Side-chain substitutions in a minibinder against Ferritin-like protein 2

The target, Ferritin-like protein 2 from Enterobacteriaceae: MATAGMLLKLNSQMNREFYASNLYLHLSNWCSEQSLNGTATFLRAQAQSNVTQMMRMFNFMKSVGATPIVKAIDVPGEKLNSLEELFQKTMEEYEATFKHAGAVSR

The starting binder, 91 residues long: MSGEEIGRRFVERLIREVRKPEPSERTLAEIADELASILRAREAGTGAETIAEVRKLLRREYEKIKREGLELAPLPKSLLEFILLIVEDLN

The predicted pose of the binder on its target:
Amino acid sequence: MATAGMLLKLNSQMNREFYASNLYLHLSNWCSEQSLNGTATFLRAQAQSNVTQMMRMFNFMKSVGATPIVKAIDVPGEKLNSLEELFQKTMEEYEATFKHAGAVSR
Amino acid sequence: MSGEEIGRRFVERLIREVRKPEPSERTLAEIADELASILRAREAGTGAETIAEVRKLLRREYEKIKREGLELAPLPKSLLEFILLIVEDLN
Repeated sequence: MATAGMLLKLNSQMNREFYASNLYLHLSNWCSEQSLNGTATFLRAQAQSNVTQMMRMFNFMKSVGATPIVKAIDVPGEKLNSLEELFQKTMEEYEATFKHAGAVSR
Repeated sequence: MSGEEIGRRFVERLIREVRKPEPSERTLAEIADELASILRAREAGTGAETIAEVRKLLRREYEKIKREGLELAPLPKSLLEFILLIVEDLN
């Protein structure tokens, strides 16, 4: 039986996946503008993976009678200024995702 | 130090760390900071030799890791693969 504490953590992770998806799409668009097409394709695939994980968590919570809360996402609208910024933002998001996922399940 | 030497030392440090059974998060962060500096230099109009050297050596080392069937921890693997993607695109 999923506990209230576990469901709160799962809901938080669901929203993190949604945020990550939006961030990776933003970064992917910038890569395309810079003709970094392999990187753009990769980041779009990462965004798709994040949506898939978000939906799995949403569906699981519904399956156990919980009501997922989808929060507004505050994604940067600012244009990236450099490859350095792209790399830093991507790695920050990767690190956050792996640390959070490890703390919750694996 | 030449651009090629910088690139070679960067790749040696990166590969040595990601091949460890338990890579250090602090060292991985330092490696990420080093790449950020290399990318900044390239965008300022220098560092093309460094990027080319990193690309050449990472292609070689990544193929070796694949041939060995070595399983990397998730974060080091993501770092290595993302760096390779970026340097390939800059070609």

The site is mostly helical. Target F42, L83, F87, M91, Y94 and F98 form a hydrophobic surface, bordered by acidic E84 and E95 and by the stretch from L36 to T39. The binder meets it with helices 2 and 4.

The structures here are computed, not measured, so read every effect on binding as a prediction. Each candidate makes one substitution in the baseline, the best design so far, which is initially the starting binder.

1. Problem: Binder L75, in helix 4, rests against target F98. Gain, loss or no change from L75V? Solution: No change is predicted, and the baseline stands. Valine still reaches F98, so a shorter hydrophobic side chain seems sufficient.

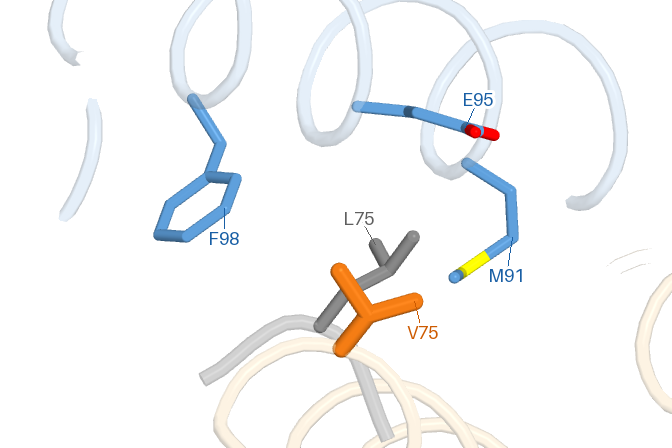
L75V is shown with target M91, E95 and F98, with the old side chain gray, the new one orange and target residues blue. Each close-up shows one of several predicted models, with close polar atoms joined by dashes; the description keeps to bonds found in a majority of the models.

2. Problem: Binder I65, in helix 3, makes no lasting contact with the target. Does I65L help or hurt? Solution: Neither, in the model, so I65 stays. Leucine is also out of contact. Binder I86 picks up target L83, apparently to little effect.

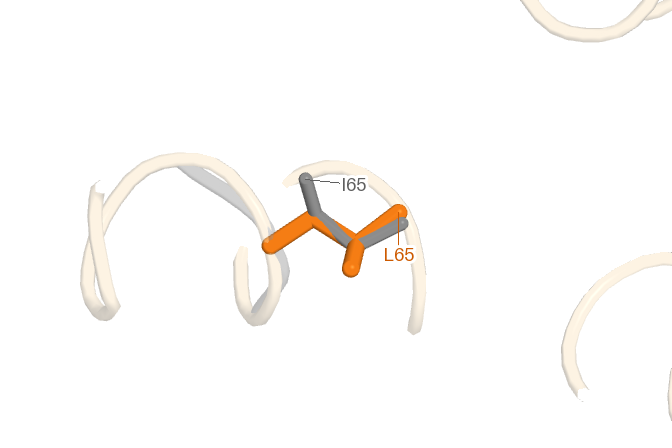
I65L is shown, with no target residue near enough to draw.

3. Problem: Binder L90, in helix 4, lies against target L83. Does L90F weaken the interaction between the binder and the target? Solution: Yes, the predicted interaction is far weaker, and L90 stays. The binder can no longer be placed reliably on the target. The rigid ring may not fit where leucine does, though there are no dependable contacts to confirm this.

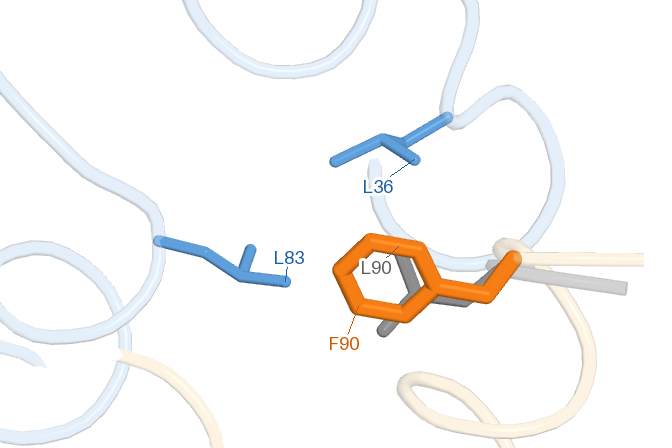
L90F is shown with target L36 and L83.

4. Problem: Binder E25, in helix 2, sits near target E95, another negative charge. Does E25Q do anything to binding at all? Solution: Not really; it is predicted to be neutral and is not kept. Glutamine removes the charge and only grazes E95, which suggests that the repulsion costs little.

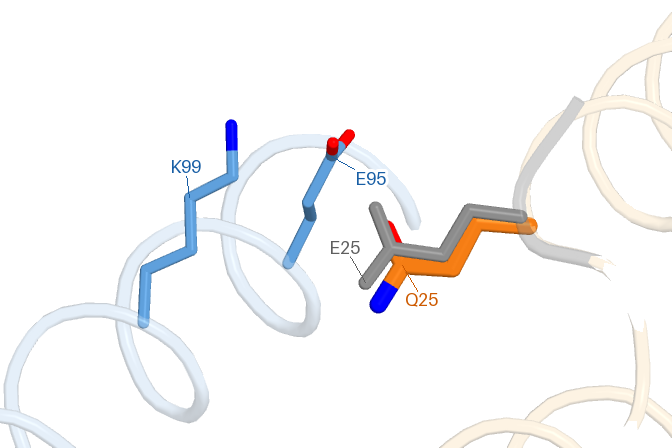
E25Q is shown with target E95 and K99.

5. Problem: Binder L90 makes a hydrophobic contact with target L83. Is this binder improved by L90R? Solution: It appears not; predicted binding worsens sharply, and the baseline holds. The model yields no trustworthy arrangement of the complex. A long, charged arginine is probably a poor partner for the target's leucine.

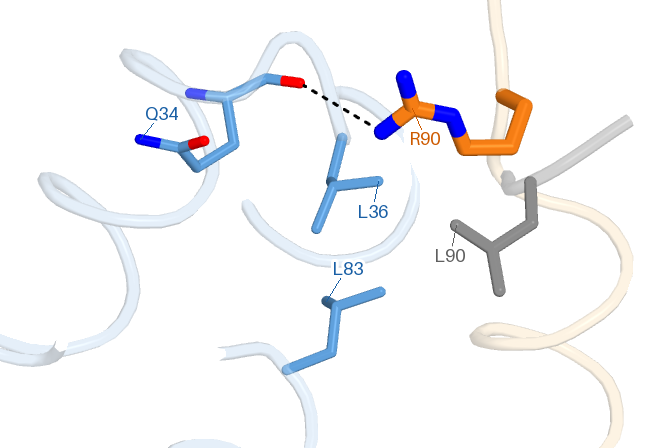
L90R is shown with target Q34, L36 and L83.

6. Problem: Tryptophan now replaces binder L90, the partner of target L83. Is binding better after L90W, or not? Solution: It is predicted to be far worse, so L90 remains. Again the binder's placement is uncertain. Phenylalanine, arginine and tryptophan differ in chemistry but are all larger than leucine, making limited room a plausible common cause.

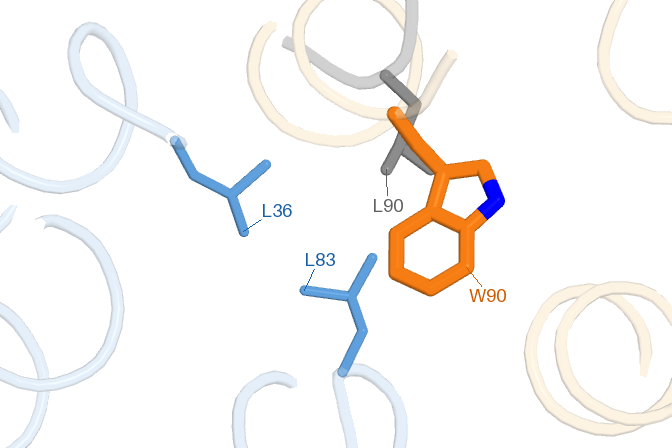
L90W is shown with target L36 and L83.

7. Problem: Binder L35, in helix 2, touches target F87. Gain, loss or no change from L35F? Solution: A large predicted gain, and this candidate becomes the baseline. F35 keeps the F87 contact, while binder A36 gains target Q88 and binder L85 gains target G38 and T39. An aromatic ring probably fills the space beside F87 more fully and may help both helices settle onto the site.

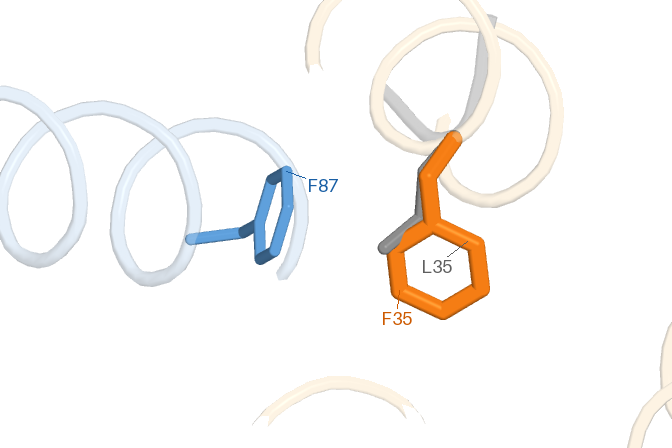
L35F is shown with target F87.

8. Problem: Binder A32, in helix 2, offers its methyl group to target F87. Does A32E help or hurt? Solution: It helps predicted binding and joins L35F in the baseline. E32 reaches both F87 and M91 of the target. Its charge lies near target E95, while binder E25 is no longer close to that residue. The added packing of the longer side chain likely outweighs any repulsion.

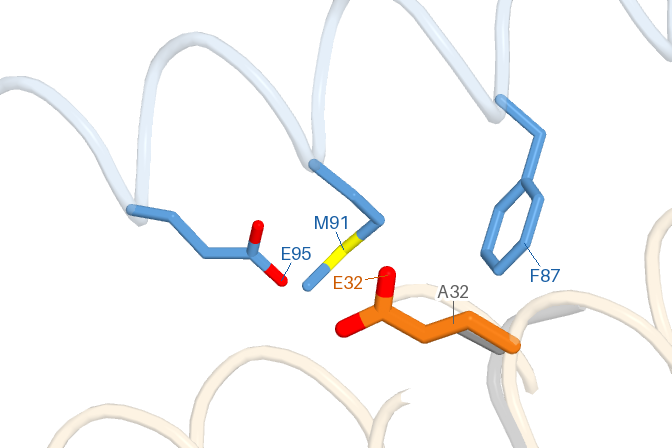
A32E is shown with target F87, M91 and E95.

9. Problem: Binder R26, in helix 2, has no consistent partner on the target. Does R26A weaken the interaction? Solution: No, the modelled interaction is essentially unaffected, and R26 stays. Alanine finds no partner either, so the lost length and charge seem to matter little to the interface.

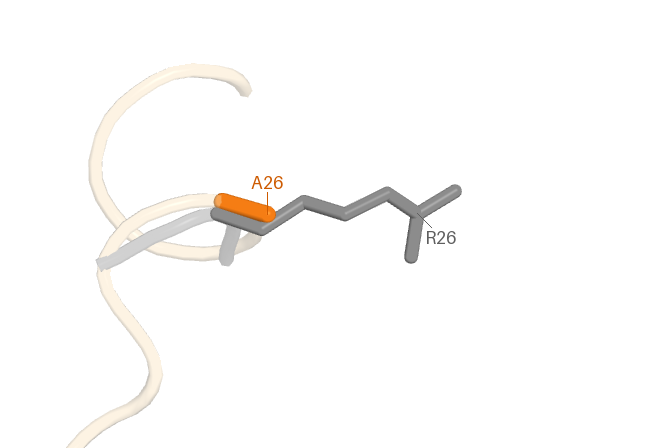
R26A is shown, with no target residue close enough to appear.

10. Problem: Binder F82, in helix 4, contacts target T39, F42, F87 and T90. Does F82L do anything to binding at all? Solution: Not really; the computed effect is neutral, and F82 is retained. Leucine keeps target F87 and T90 but trades T39 and F42 for M91 and Y94. Binder L85 also loses target G38 and T39. The new hydrophobic contacts may roughly repay the lost ones.

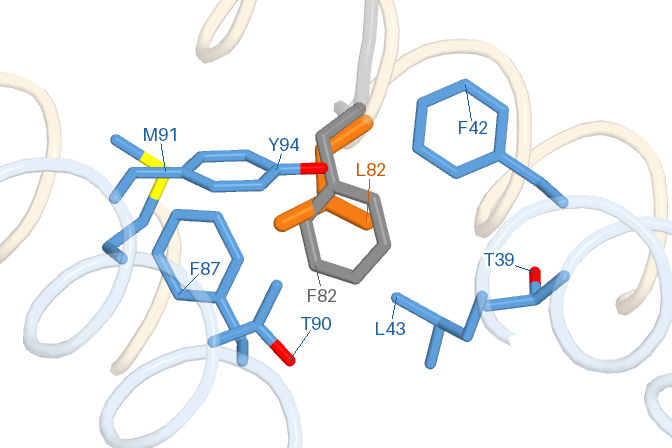
F82L is shown with target T39, F42, L43, F87, T90, M91 and Y94.

11. Problem: Binder P74, in helix 4, leans on target F98. Is this binder improved by P74L? Solution: It appears not; predicted binding hardly changes, and P74 stays. Leucine meets the same ring and adds no partner, so either nonpolar side chain seems to serve.

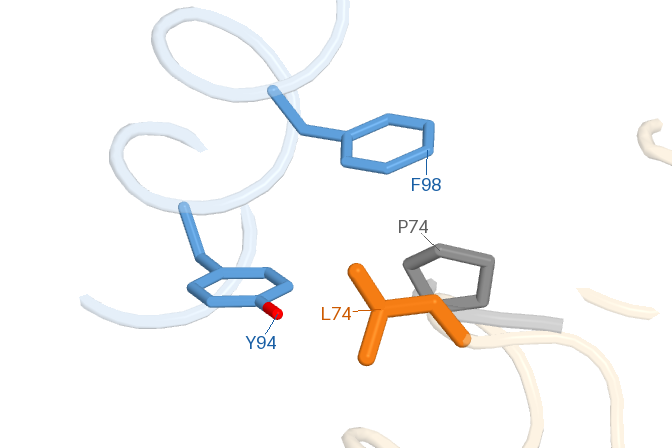
P74L is shown with target Y94 and F98.

12. Problem: Binder S78, a small polar residue in helix 4, touches target Y94. Is binding better after S78F, or not? Solution: Better, yes, by prediction, and S78F enters the baseline. The ring contacts target F42, Q46, T90, M91 and Y94. Binder E81 gains target F42, binder F82 gains target M91, and binder L85 exchanges its packing against target T39 for a backbone hydrogen bond. Binder L75 and I86 lose target F98 and F87, respectively. Phenylalanine probably fills a largely hydrophobic space that serine leaves open, more than covering those losses.

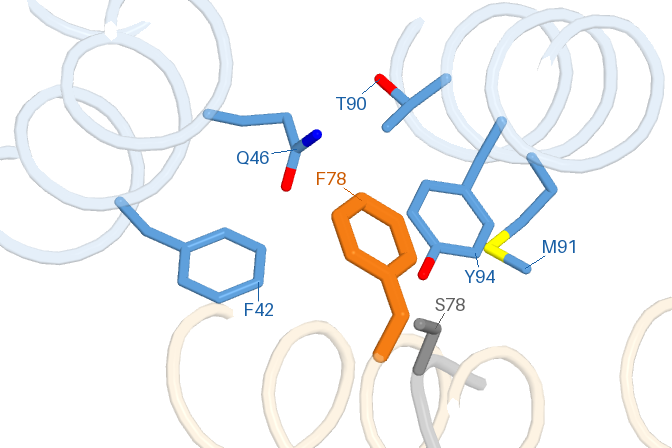
S78F is shown with target F42, Q46, T90, M91 and Y94.

13. Problem: Binder I83, in helix 4, sits against target F87. Gain, loss or no change from I83L? Solution: No change in computed binding, so isoleucine stays. The new leucine only brushes F87, and binder E43 stops packing against the target's own L83. These losses seem tolerable, perhaps because other binder residues still cover both target side chains.

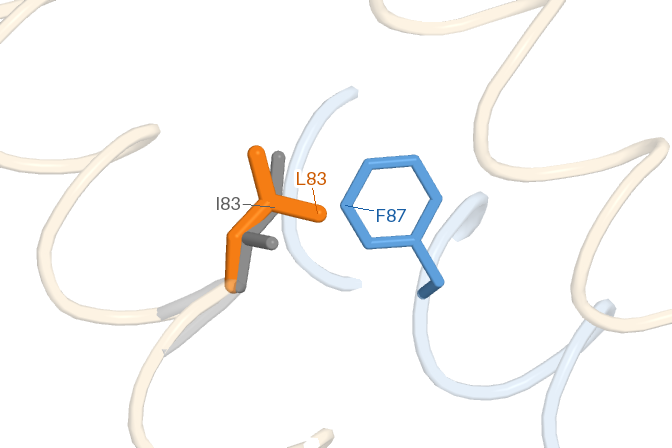
Binder I83L is shown with target F87.

14. Problem: In the current baseline, binder E25 of helix 2 makes only glancing contact with target K99. Does E25V help or hurt? Solution: Neither, as modelled, and the baseline is unchanged. Valine has no lasting target contact. Together with E25Q, this suggests a peripheral position where charge matters little.

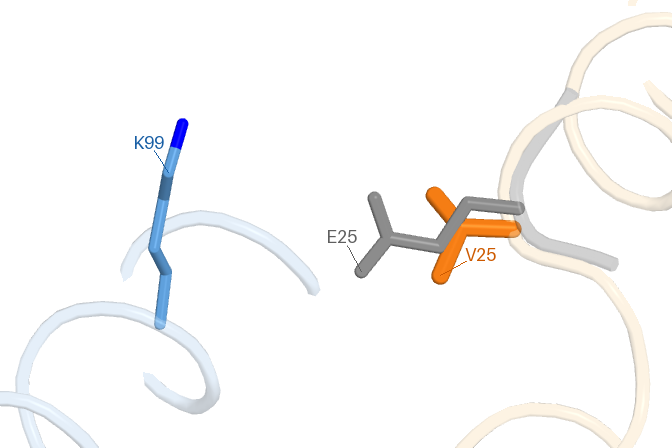
E25V is shown with target K99.

15. Problem: Binder F35, in helix 2, lies against target F87. Does F35Y weaken the interaction? Solution: No, the predicted interaction is about the same, and F35 stays. Tyrosine maintains the F87 contact, although binder I86 loses target L83. The shared aromatic ring seems to be what counts, with no evident benefit from the hydroxyl.

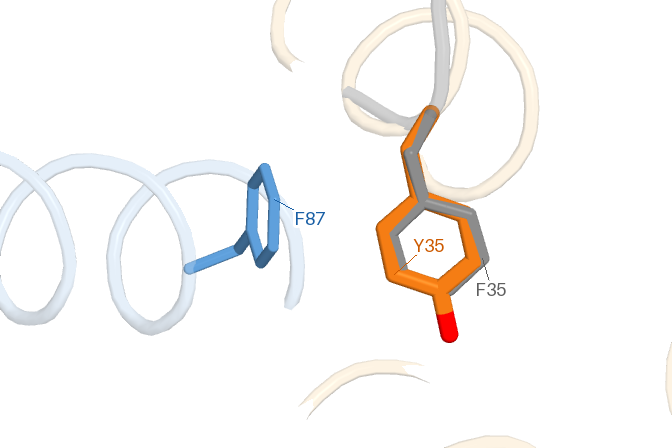
F35Y is shown with target F87.

16. Problem: Binder L75, in helix 4, now contacts target Y94 and E95. Does L75H do anything to binding at all? Solution: Not really; the prediction is neutral, so L75 remains. Histidine keeps both contacts and adds a hydrogen bond to E95. That bond may merely compensate for the water that the two polar groups give up.

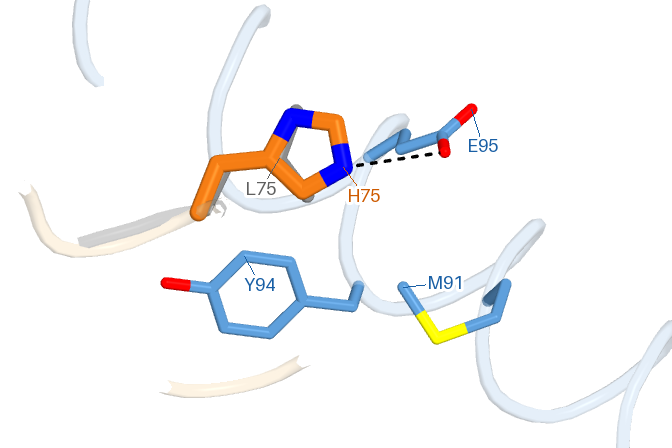
L75H is shown with target M91, Y94 and E95.

The best design overall carries L35F, A32E and S78F. It is predicted to bind far better than the starting binder, and its interface is modelled with confidence.

Its sequence: MSGEEIGRRFVERLIREVRKPEPSERTLAEIEDEFASILRAREAGTGAETIAEVRKLLRREYEKIKREGLELAPLPKFLLEFILLIVEDLN

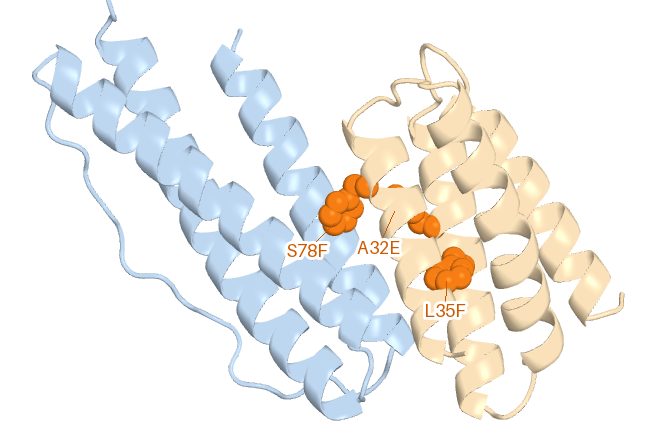
The whole final complex is shown with the target pale blue, the binder pale orange and the side chains changed by A32E, L35F and S78F as orange spheres.

Against this target, the predictions favor fuller packing of the hydrophobic surface wherever there is room. Binder position 35 prefers an aromatic ring, phenylalanine or tyrosine, beside target F87. Position 78 prefers phenylalanine to serine among target F42, M91 and Y94. Position 32 does better with glutamate than alanine, probably for its reach to target M91 rather than its charge.

Binder L39, L79, F82, I83, L85 and I86 supply further hydrophobic packing, with leucine an even trade when tried at 82 or 83. Around them, binder R40 forms a salt bridge with target E84, binder E43 hydrogen-bonds to the backbone of target L83, and binder D89 to the backbone of target N37, G38 and T39. These three polar residues are never varied, so their importance is inferred from the structure alone.

The substitutions tried at binder positions 25, 26, 65, 74 and 75 offer no predicted advantage, even when they remove a like charge or add a hydrogen bond. What the predictions clearly disfavor is a bigger side chain, aromatic or charged, at binder position 90, where they favor keeping leucine against target L83.